The binder covers a patch of a bacterial HPr family phosphocarrier protein where a short, methionine-rich helix meets polar and charged residues on neighbouring strands and loops. The binder is a 122-residue nanobody (VHH). Every structure and binding effect described here is inferred by computation, and none has been observed.

Target sequence: MAEPTVGPGGGGGSAEVAERDVEVVNAEGMHARPSHLFVVTANRFGCEVELGLGDRKVNGKSIMMIMTLAAECGSRLRIRAKGPGASEAVESLVKLVSSGFKA

Starting binder: QVQLQESGGGLVQAGGSLRLSCAASGNIFGIIAMGWYRQAPGKERELVAGITPSGFTGYADSVKGRFTISRDNAKNTVYLQMNSLKPEDTAVYYCAVDPWDSRRPGRVLEYWGQGTQVTVSS

Predicted starting complex, target first:
Amino acid sequence: MAEPTVGPGGGGGSAEVAERDVEVVNAEGMHARPSHLFVVTANRFGCEVELGLGDRKVNGKSIMMIMTLAAECGSRLRIRAKGPGASEAVESLVKLVSSGFKA
Amino acid sequence: QVQLQESGGGLVQAGGSLRLSCAASGNIFGIIAMGWYRQAPGKERELVAGITPSGFTGYADSVKGRFTISRDNAKNTVYLQMNSLKPEDTAVYYCAVDPWDSRRPGRVLEYWGQGTQVTVSS
Repeated sequence: MAEPTVGPGGGGGSAEVAERDVEVVNAEGMHARPSHLFVVTANRFGCEVELGLGDRKVNGKSIMMIMTLAAECGSRLRIRAKGPGASEAVESLVKLVSSGFKA
Repeated sequence: QVQLQESGGGLVQAGGSLRLSCAASGNIFGIIAMGWYRQAPGKERELVAGITPSGFTGYADSVKGRFTISRDNAKNTVYLQMNSLKPEDTAVYYCAVDPWDSRRPGRVLEYWGQGTQVTVSS
């Protein structure tokens, strides 16, 4: 039996979409530890999570892809989620980022 | 299953260079990132560098400017060029792949090589 998938693509069951911008406020930016915390938080939710910086978009559940954004303090991130729990996922991730990744 | 073969580790004096290689084979569908972790004795494993299929890279602050990650997509091979090595770079270096697919979130990165020892003497 396959595990339930998160963020089913289109069609009949998962229209919830949420999106918010948030500023990186910690001096070190999104290096390895903040990126890990982001992914752990995102993985609590079944929805798709996308993280944007400018024109770049990456999978918000992939620590390696998030590190490739190289987001510095002062960067404005776009957090977008689609699927079950999308609003809660975005709210949780915005709180994490805006707190400076206080766990 | 995904199989990872690391090579290129060894003993080198501070200020020297090494180039690590890691080839991925087997059931490699869905791999979206490849990279390197390292673990020194008594320390937590840390992500050192990652690279996407399209060539975006990311580095830990401790290695930025000294290490360069690259990949050969035709061979599914990732390389880590390590320059200006310091004794604190001494660790077992693990190749890792992220088989994460946007349609299957929630999976922990589970594919690791056996590791290759890098020892930097002062």

Numbering is sequential along each chain and follows no antibody scheme. Each trial applies its swaps to the incumbent, the best binder so far, and they carry forward only if the variant beats it. The first incumbent is the starting binder, which the model cannot place on the target with confidence.

Trial 1 is G58→R/S102→N, which, from what the model says, likely diminishes binding. A long, positive side chain replaces a CDR2 glycine, and a small polar residue in CDR3 becomes a larger amide. Neither version has a reliable pose, so contacts cannot explain the result.

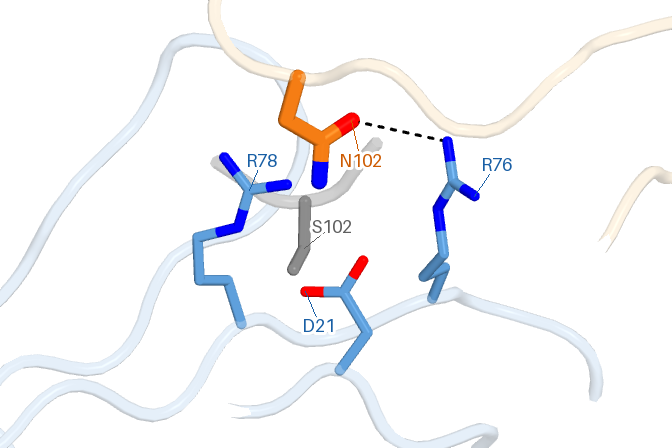
Close-up of S102→N with target D21, R76 and R78, the old binder laid onto the new pose, showing the old side chain in gray, the new one in orange and target residues in blue. Throughout, dashed lines are the polar contacts of just the one model drawn; the text follows the consensus of the predictions, so the two can differ.

In trial 2, modelling suggests that upon F56→V/G106→L the binder loses affinity. CDR2 trades an aromatic ring for a small branched group, while CDR3 trades a flexible glycine for hydrophobic bulk. The placement stays uncertain, and so does the cause.

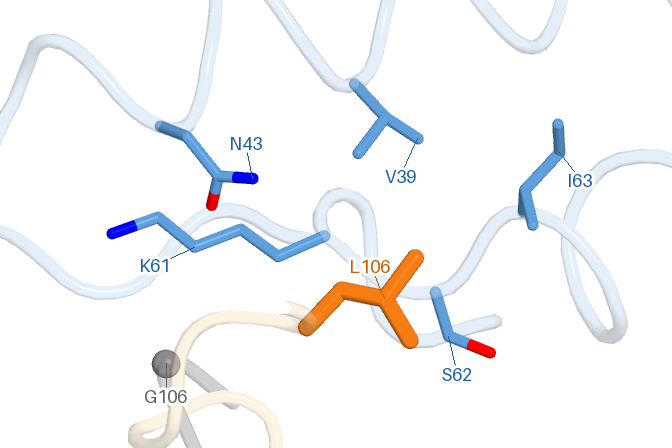
G106→L with target V39, N43, K61, S62 and I63, the old binder laid onto the new pose.

Following G58→Y/R103→K in trial 3, predicted affinity decreases relative to the incumbent. The CDR3 swap conserves a positive charge, so the new ring in CDR2 is the bigger chemical change. Both variants that enlarge binder G58 fare worse, which could reflect limited room, though neither isolates that swap.

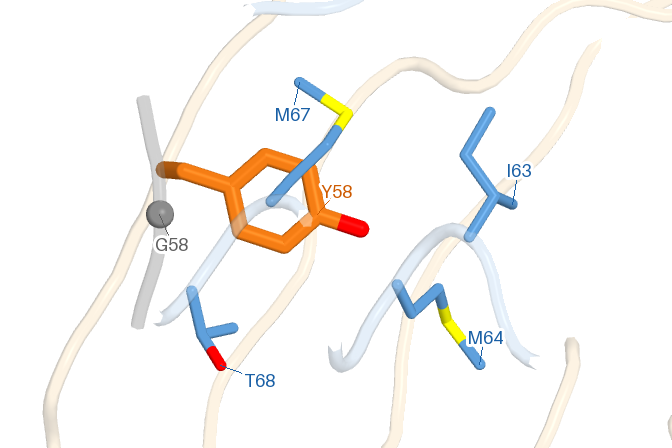
G58→Y with target I63, M64, M67 and T68.

Trial 4, G50→L/R103→E: a predicted regression from the incumbent. Leucine adds bulk at the start of CDR2, and glutamate reverses a charge in CDR3. With no dependable complex to inspect, neither can be tied to a target contact.

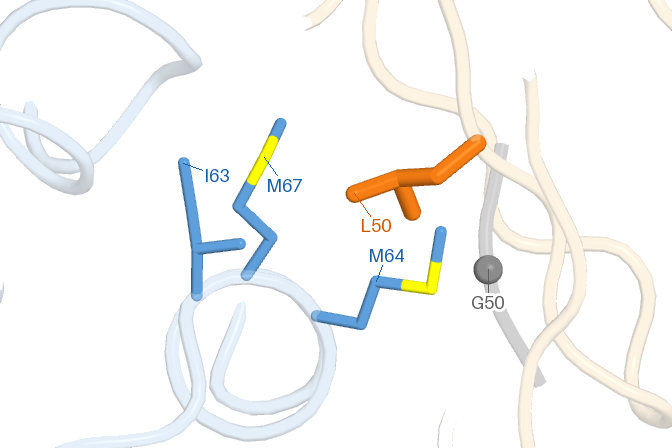
G50→L with target I63, M64 and M67.

Here is what G50→D/R104→F does in trial 5: it lowers predicted affinity. The same CDR2 glycine now becomes an acid, and a CDR3 arginine becomes an uncharged ring. Binder position 50 may prefer to stay small, but the companion swaps and unresolved poses leave that a guess.

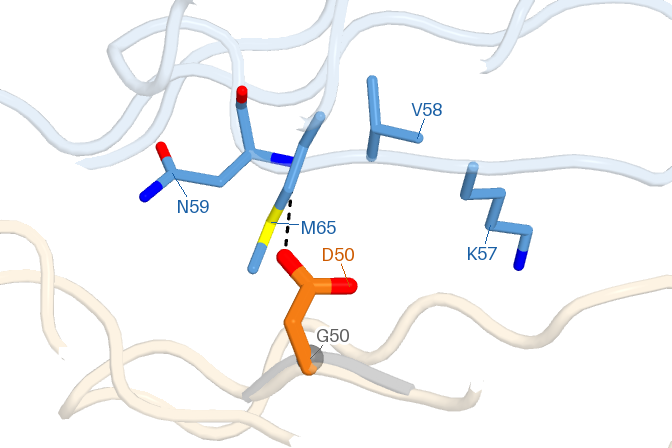
G50→D with target K57, V58, N59 and M65, the old binder laid onto the new pose.

Trial 6 is I32→N/G35→W, which by the model's account likely weakens binding. Both swaps lie in CDR1, one turning a hydrophobic residue polar and the other replacing the smallest residue with the largest. The binder still finds no settled position.

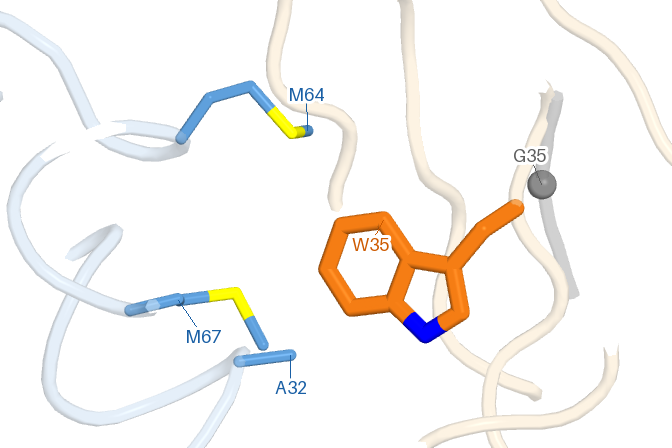
G35→W with target A32, M64 and M67, the old binder laid onto the new pose.

In trial 7, modelling suggests that I32→L/D98→G costs the binder affinity. Leucine keeps the CDR1 position hydrophobic with different branching, while glycine removes a carboxylate from CDR3 and may loosen the loop. There are no trustworthy contacts to compare.

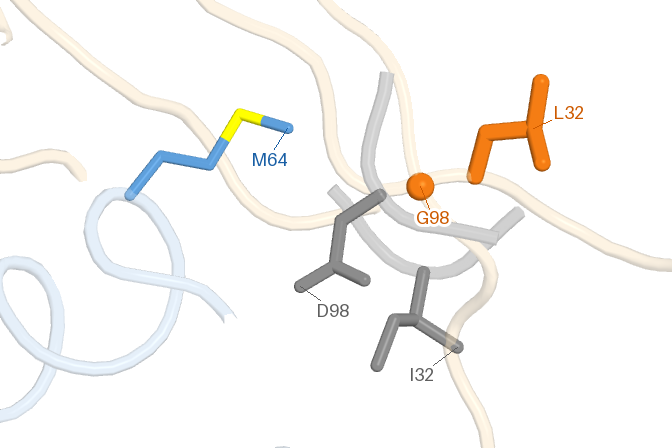
I32→L/D98→G with target M64, the old binder laid onto the new pose.

After D98→R/W100→F in trial 8, computed affinity falls below the incumbent's. Within CDR3, a negative charge turns positive and an indole shrinks to a phenyl ring. Binder D98 is again missing from a poorer variant, though the uncertain pose offers no mechanism.

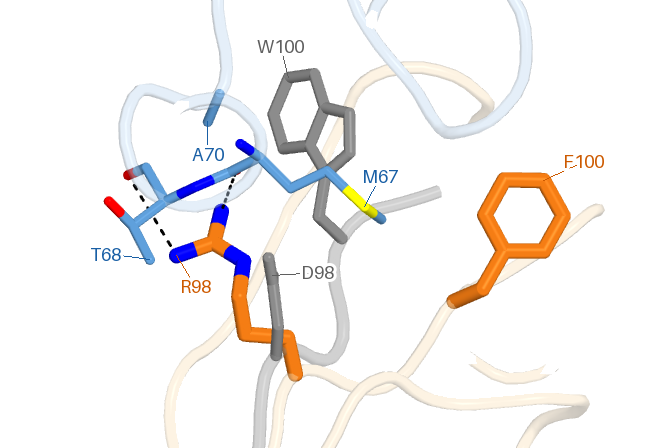
D98→R/W100→F with target M67, T68 and A70, the old binder laid onto the new pose.

Trial 9, F56→R/W100→F: essentially no predicted change from the incumbent, which stays. A CDR2 ring gives way to a positive charge, and the complex remains ill defined. Since W100→F also appears in trial 8, suspicion for that loss leans toward D98→R, unless the two swaps here offset each other.

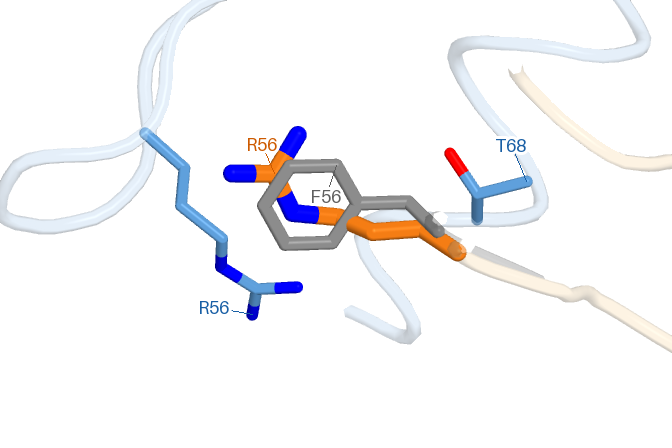
The binder's F56→R with the target's own R56 and T68.

Here is what A33→L/W100→Y does in trial 10: it lowers expected affinity. CDR1 gains a larger hydrophobic side chain, and the CDR3 indole becomes a phenol. The model again places neither version firmly enough to show why.

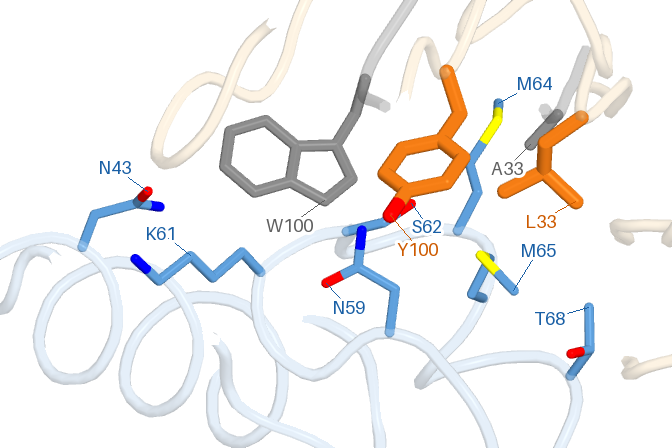
A33→L/W100→Y with target residues including N59, K61, S62, M64 and M65.

Trial 11 is P99→K/P105→S, which, from what the model says, likely enhances binding greatly. The binder now has a confident pose, yet K99 makes no consistent target contact, and S105 only grazes target G9, G10, G11, G46 and E48. Proline restricts the backbone, so a plausible inference is that removing one or both lets CDR3 take a shape that brings other residues onto the target. Neither swap can be credited alone. Both carry forward in the new incumbent.

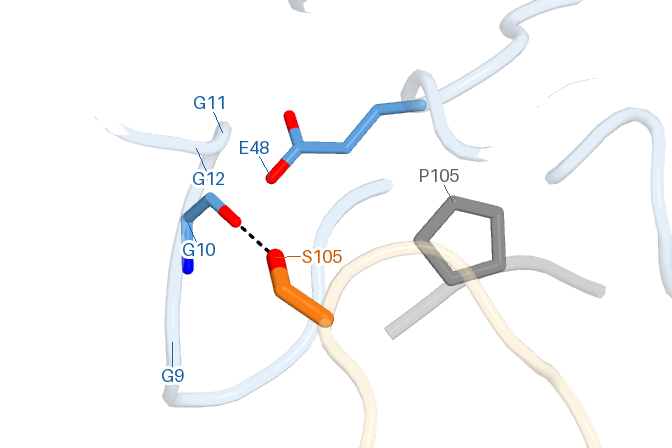
P105→S with target G9, G10, G11, G12 and E48, the old binder laid onto the new pose.

In trial 12, modelling suggests that upon A33→P/F56→L the binder loses a great deal of affinity. In CDR1, A33 rests on target M64, and proline reaches M65 as well. In CDR2, F56 lies against target E3 and R56, whereas leucine only brushes R56 and T68. Elsewhere, binder Y37 gains contact with target M64, and binder W100 with target N59 and S62. However, binder I32 leaves target N59 and M65, and binder T52 loses its hydrogen bond to target E3. The new packing apparently fails to make up for the disturbance to CDR1 and CDR2.

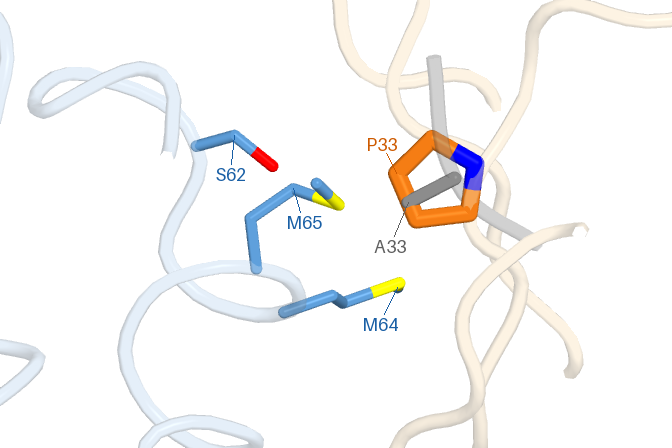
A33→P with target S62, M64 and M65.

Following I32→F/V97→P in trial 13, predicted affinity drops sharply against the incumbent. Beforehand, I32 in CDR1 sits against target N59 and M65, and V97 in CDR3 just reaches target M64. Afterward, the model can no longer place the binder reliably. The ring may be too large for the site, or proline may distort the strand leading into CDR3.

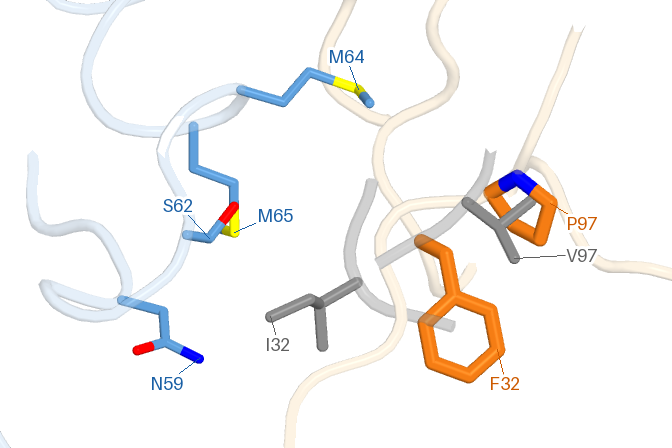
I32→F/V97→P with target N59, S62, M64 and M65.

Trial 14, F56→Y/R107→E: a predicted improvement on the incumbent. In CDR2, tyrosine keeps an aromatic face against target R56, a common partner for such rings, but gives up the packing with target E3. In CDR3, R107 has no lasting target contact, whereas glutamate forms a salt bridge with target K61. Putting an acid near that lysine is a tempting explanation, but the trial does not separate it from the tyrosine. Both swaps join the incumbent.

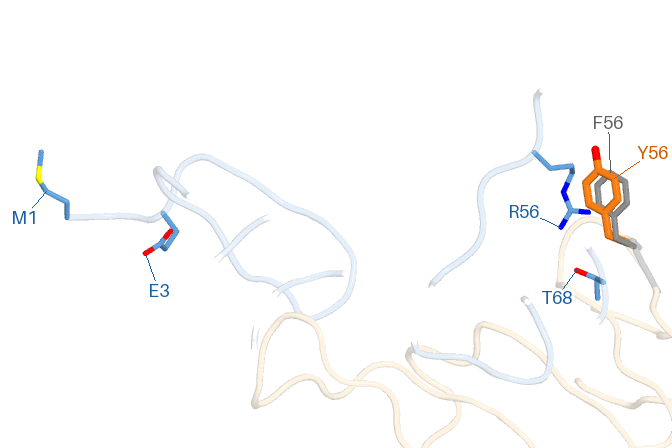
The binder's F56→Y with target M1, E3, R56 and T68.

Here is what W100→L/E107→R does in trial 15: it keeps predicted affinity about the same, and the incumbent stays. In CDR3, W100 leans on target P8, while leucine only skims target N59. Restoring arginine removes the salt bridge to target K61, and binder D98 also loses its hydrogen bond to the backbone of target M64. These contacts therefore look dispensable. That hints that tyrosine contributes to the gain in trial 14, although leucine could be compensating here.

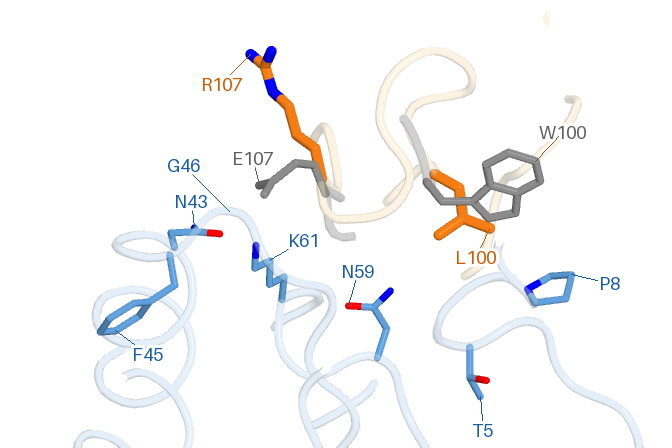
W100→L/E107→R with target residues including P8, N43, N59 and K61.

Trial 16 is G35→K/G106→R, which according to the model likely diminishes binding severely. In the incumbent, G35 of CDR1 lightly touches target M64, and G106 of CDR3 hydrogen-bonds through its backbone to target K61. The variant has no convincing pose. Long, positive side chains seem ill suited to both places, one beside a hydrophobic methionine and the other beside a lysine, and either could be responsible.

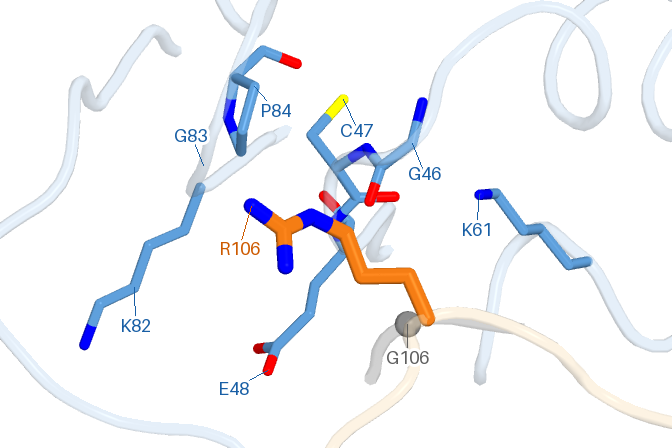
G106→R with target residues including G46, C47, E48 and K61, the variant laid onto the earlier design's pose.

In trial 17, modelling suggests that upon W100→Y/E107→L the binder roughly retains its affinity. Tyrosine exchanges the tryptophan's packing against target P8 for glancing contact with target E48 and N59, and leucine finds no steady partner in place of the salt bridge to target K61. Together with trial 15, this suggests that both CDR3 positions are tolerant. Neither swap is kept.

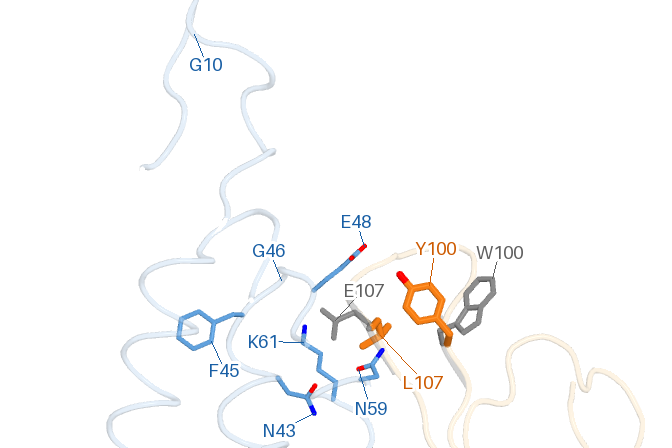
W100→Y/E107→L with target residues including G46, E48, N59 and K61.

After A33→V/D98→T in trial 18, computed affinity falls far below the incumbent's. In CDR3, D98 lies against target S62 and M64, hydrogen-bonding to the serine and to the methionine's backbone, while A33 in CDR1 just meets target S62, M64 and M65. The variant sits differently: threonine contacts target M64 and hydrogen-bonds to T68, and valine presses on target M64, M67 and T68. A carboxylate suits the exposed backbone amides at the start of a helix, so losing it may release the pose. Crowding at binder position 33 is also possible, as every larger residue tried there belongs to a poorer variant.

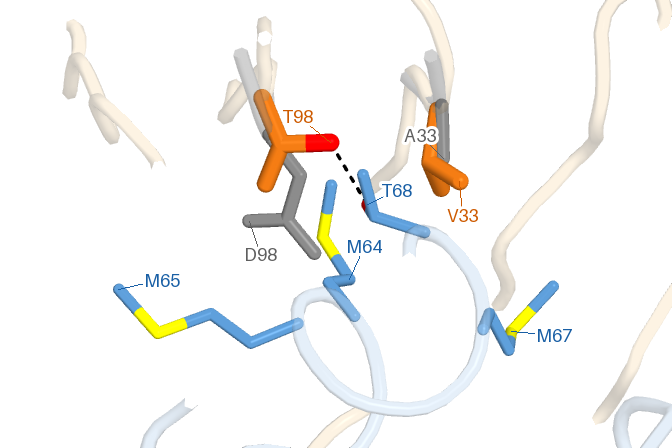
A33→V/D98→T with target M64, M65, M67 and T68, the old binder laid onto the new pose.

Trial 19, G106→P/V108→H: a large predicted regression from the incumbent. Both swaps are in CDR3. Proline still touches target K61 but lacks the glycine's backbone hydrogen bond, and histidine fails to keep the valine's packing against target K61 and S62. The pose shifts: binder D98 loses its packing against target S62 and its bond to the M64 backbone, and binder W100 leaves target P8. A stiffer backbone, a larger and more polar side chain, or both may be unseating the loop.

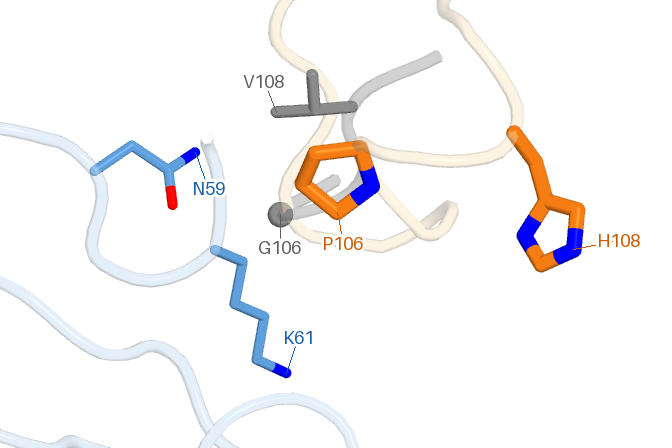
G106→P/V108→H with target N59 and K61, the old binder laid onto the new pose.

The best design overall is the incumbent from trial 14. It carries F56→Y/P99→K/P105→S/R107→E and is predicted to bind far better than the starting binder.

Final binder: QVQLQESGGGLVQAGGSLRLSCAASGNIFGIIAMGWYRQAPGKERELVAGITPSGYTGYADSVKGRFTISRDNAKNTVYLQMNSLKPEDTAVYYCAVDKWDSRRSGEVLEYWGQGTQVTVSS

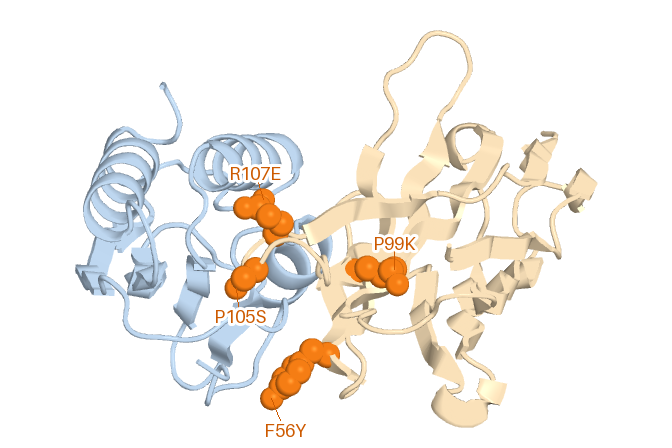
The whole final complex, with the target in pale blue, the binder in pale orange and the side chains from F56→Y/P99→K/P105→S/R107→E as orange spheres.

Against this target, the predictions favor hydrophobic cover for the methionine-rich helix and polar contacts at its start. Binder I32 lies on target N59, S62 and M65, and binder T52 also meets M65. The binder's framework L47 covers target I63, M64 and M67, although neither L47 nor T52 is varied. At binder position 56, the favored side chain is an aromatic ring against target R56.

In CDR3, the predictions favor a loop without the prolines at 99 and 105. It presents aspartate at 98 to target S62 and M64, glycine at 106 for a backbone bond to target K61, and a compact hydrophobic residue at 108 against target K61 and S62. Binder positions 100 and 107 appear more permissive, with acidic, basic and nonpolar residues at 107 all occurring in comparable designs.

The predictions disfavor bulk at binder positions 33 and 35, replacement of I32, D98, G106 or V108, and new prolines at 33, 97 or 106. More tentatively, they also disfavor enlarging binder G50 or G58. Because every trial pairs two swaps, each preference for a single position remains an inference.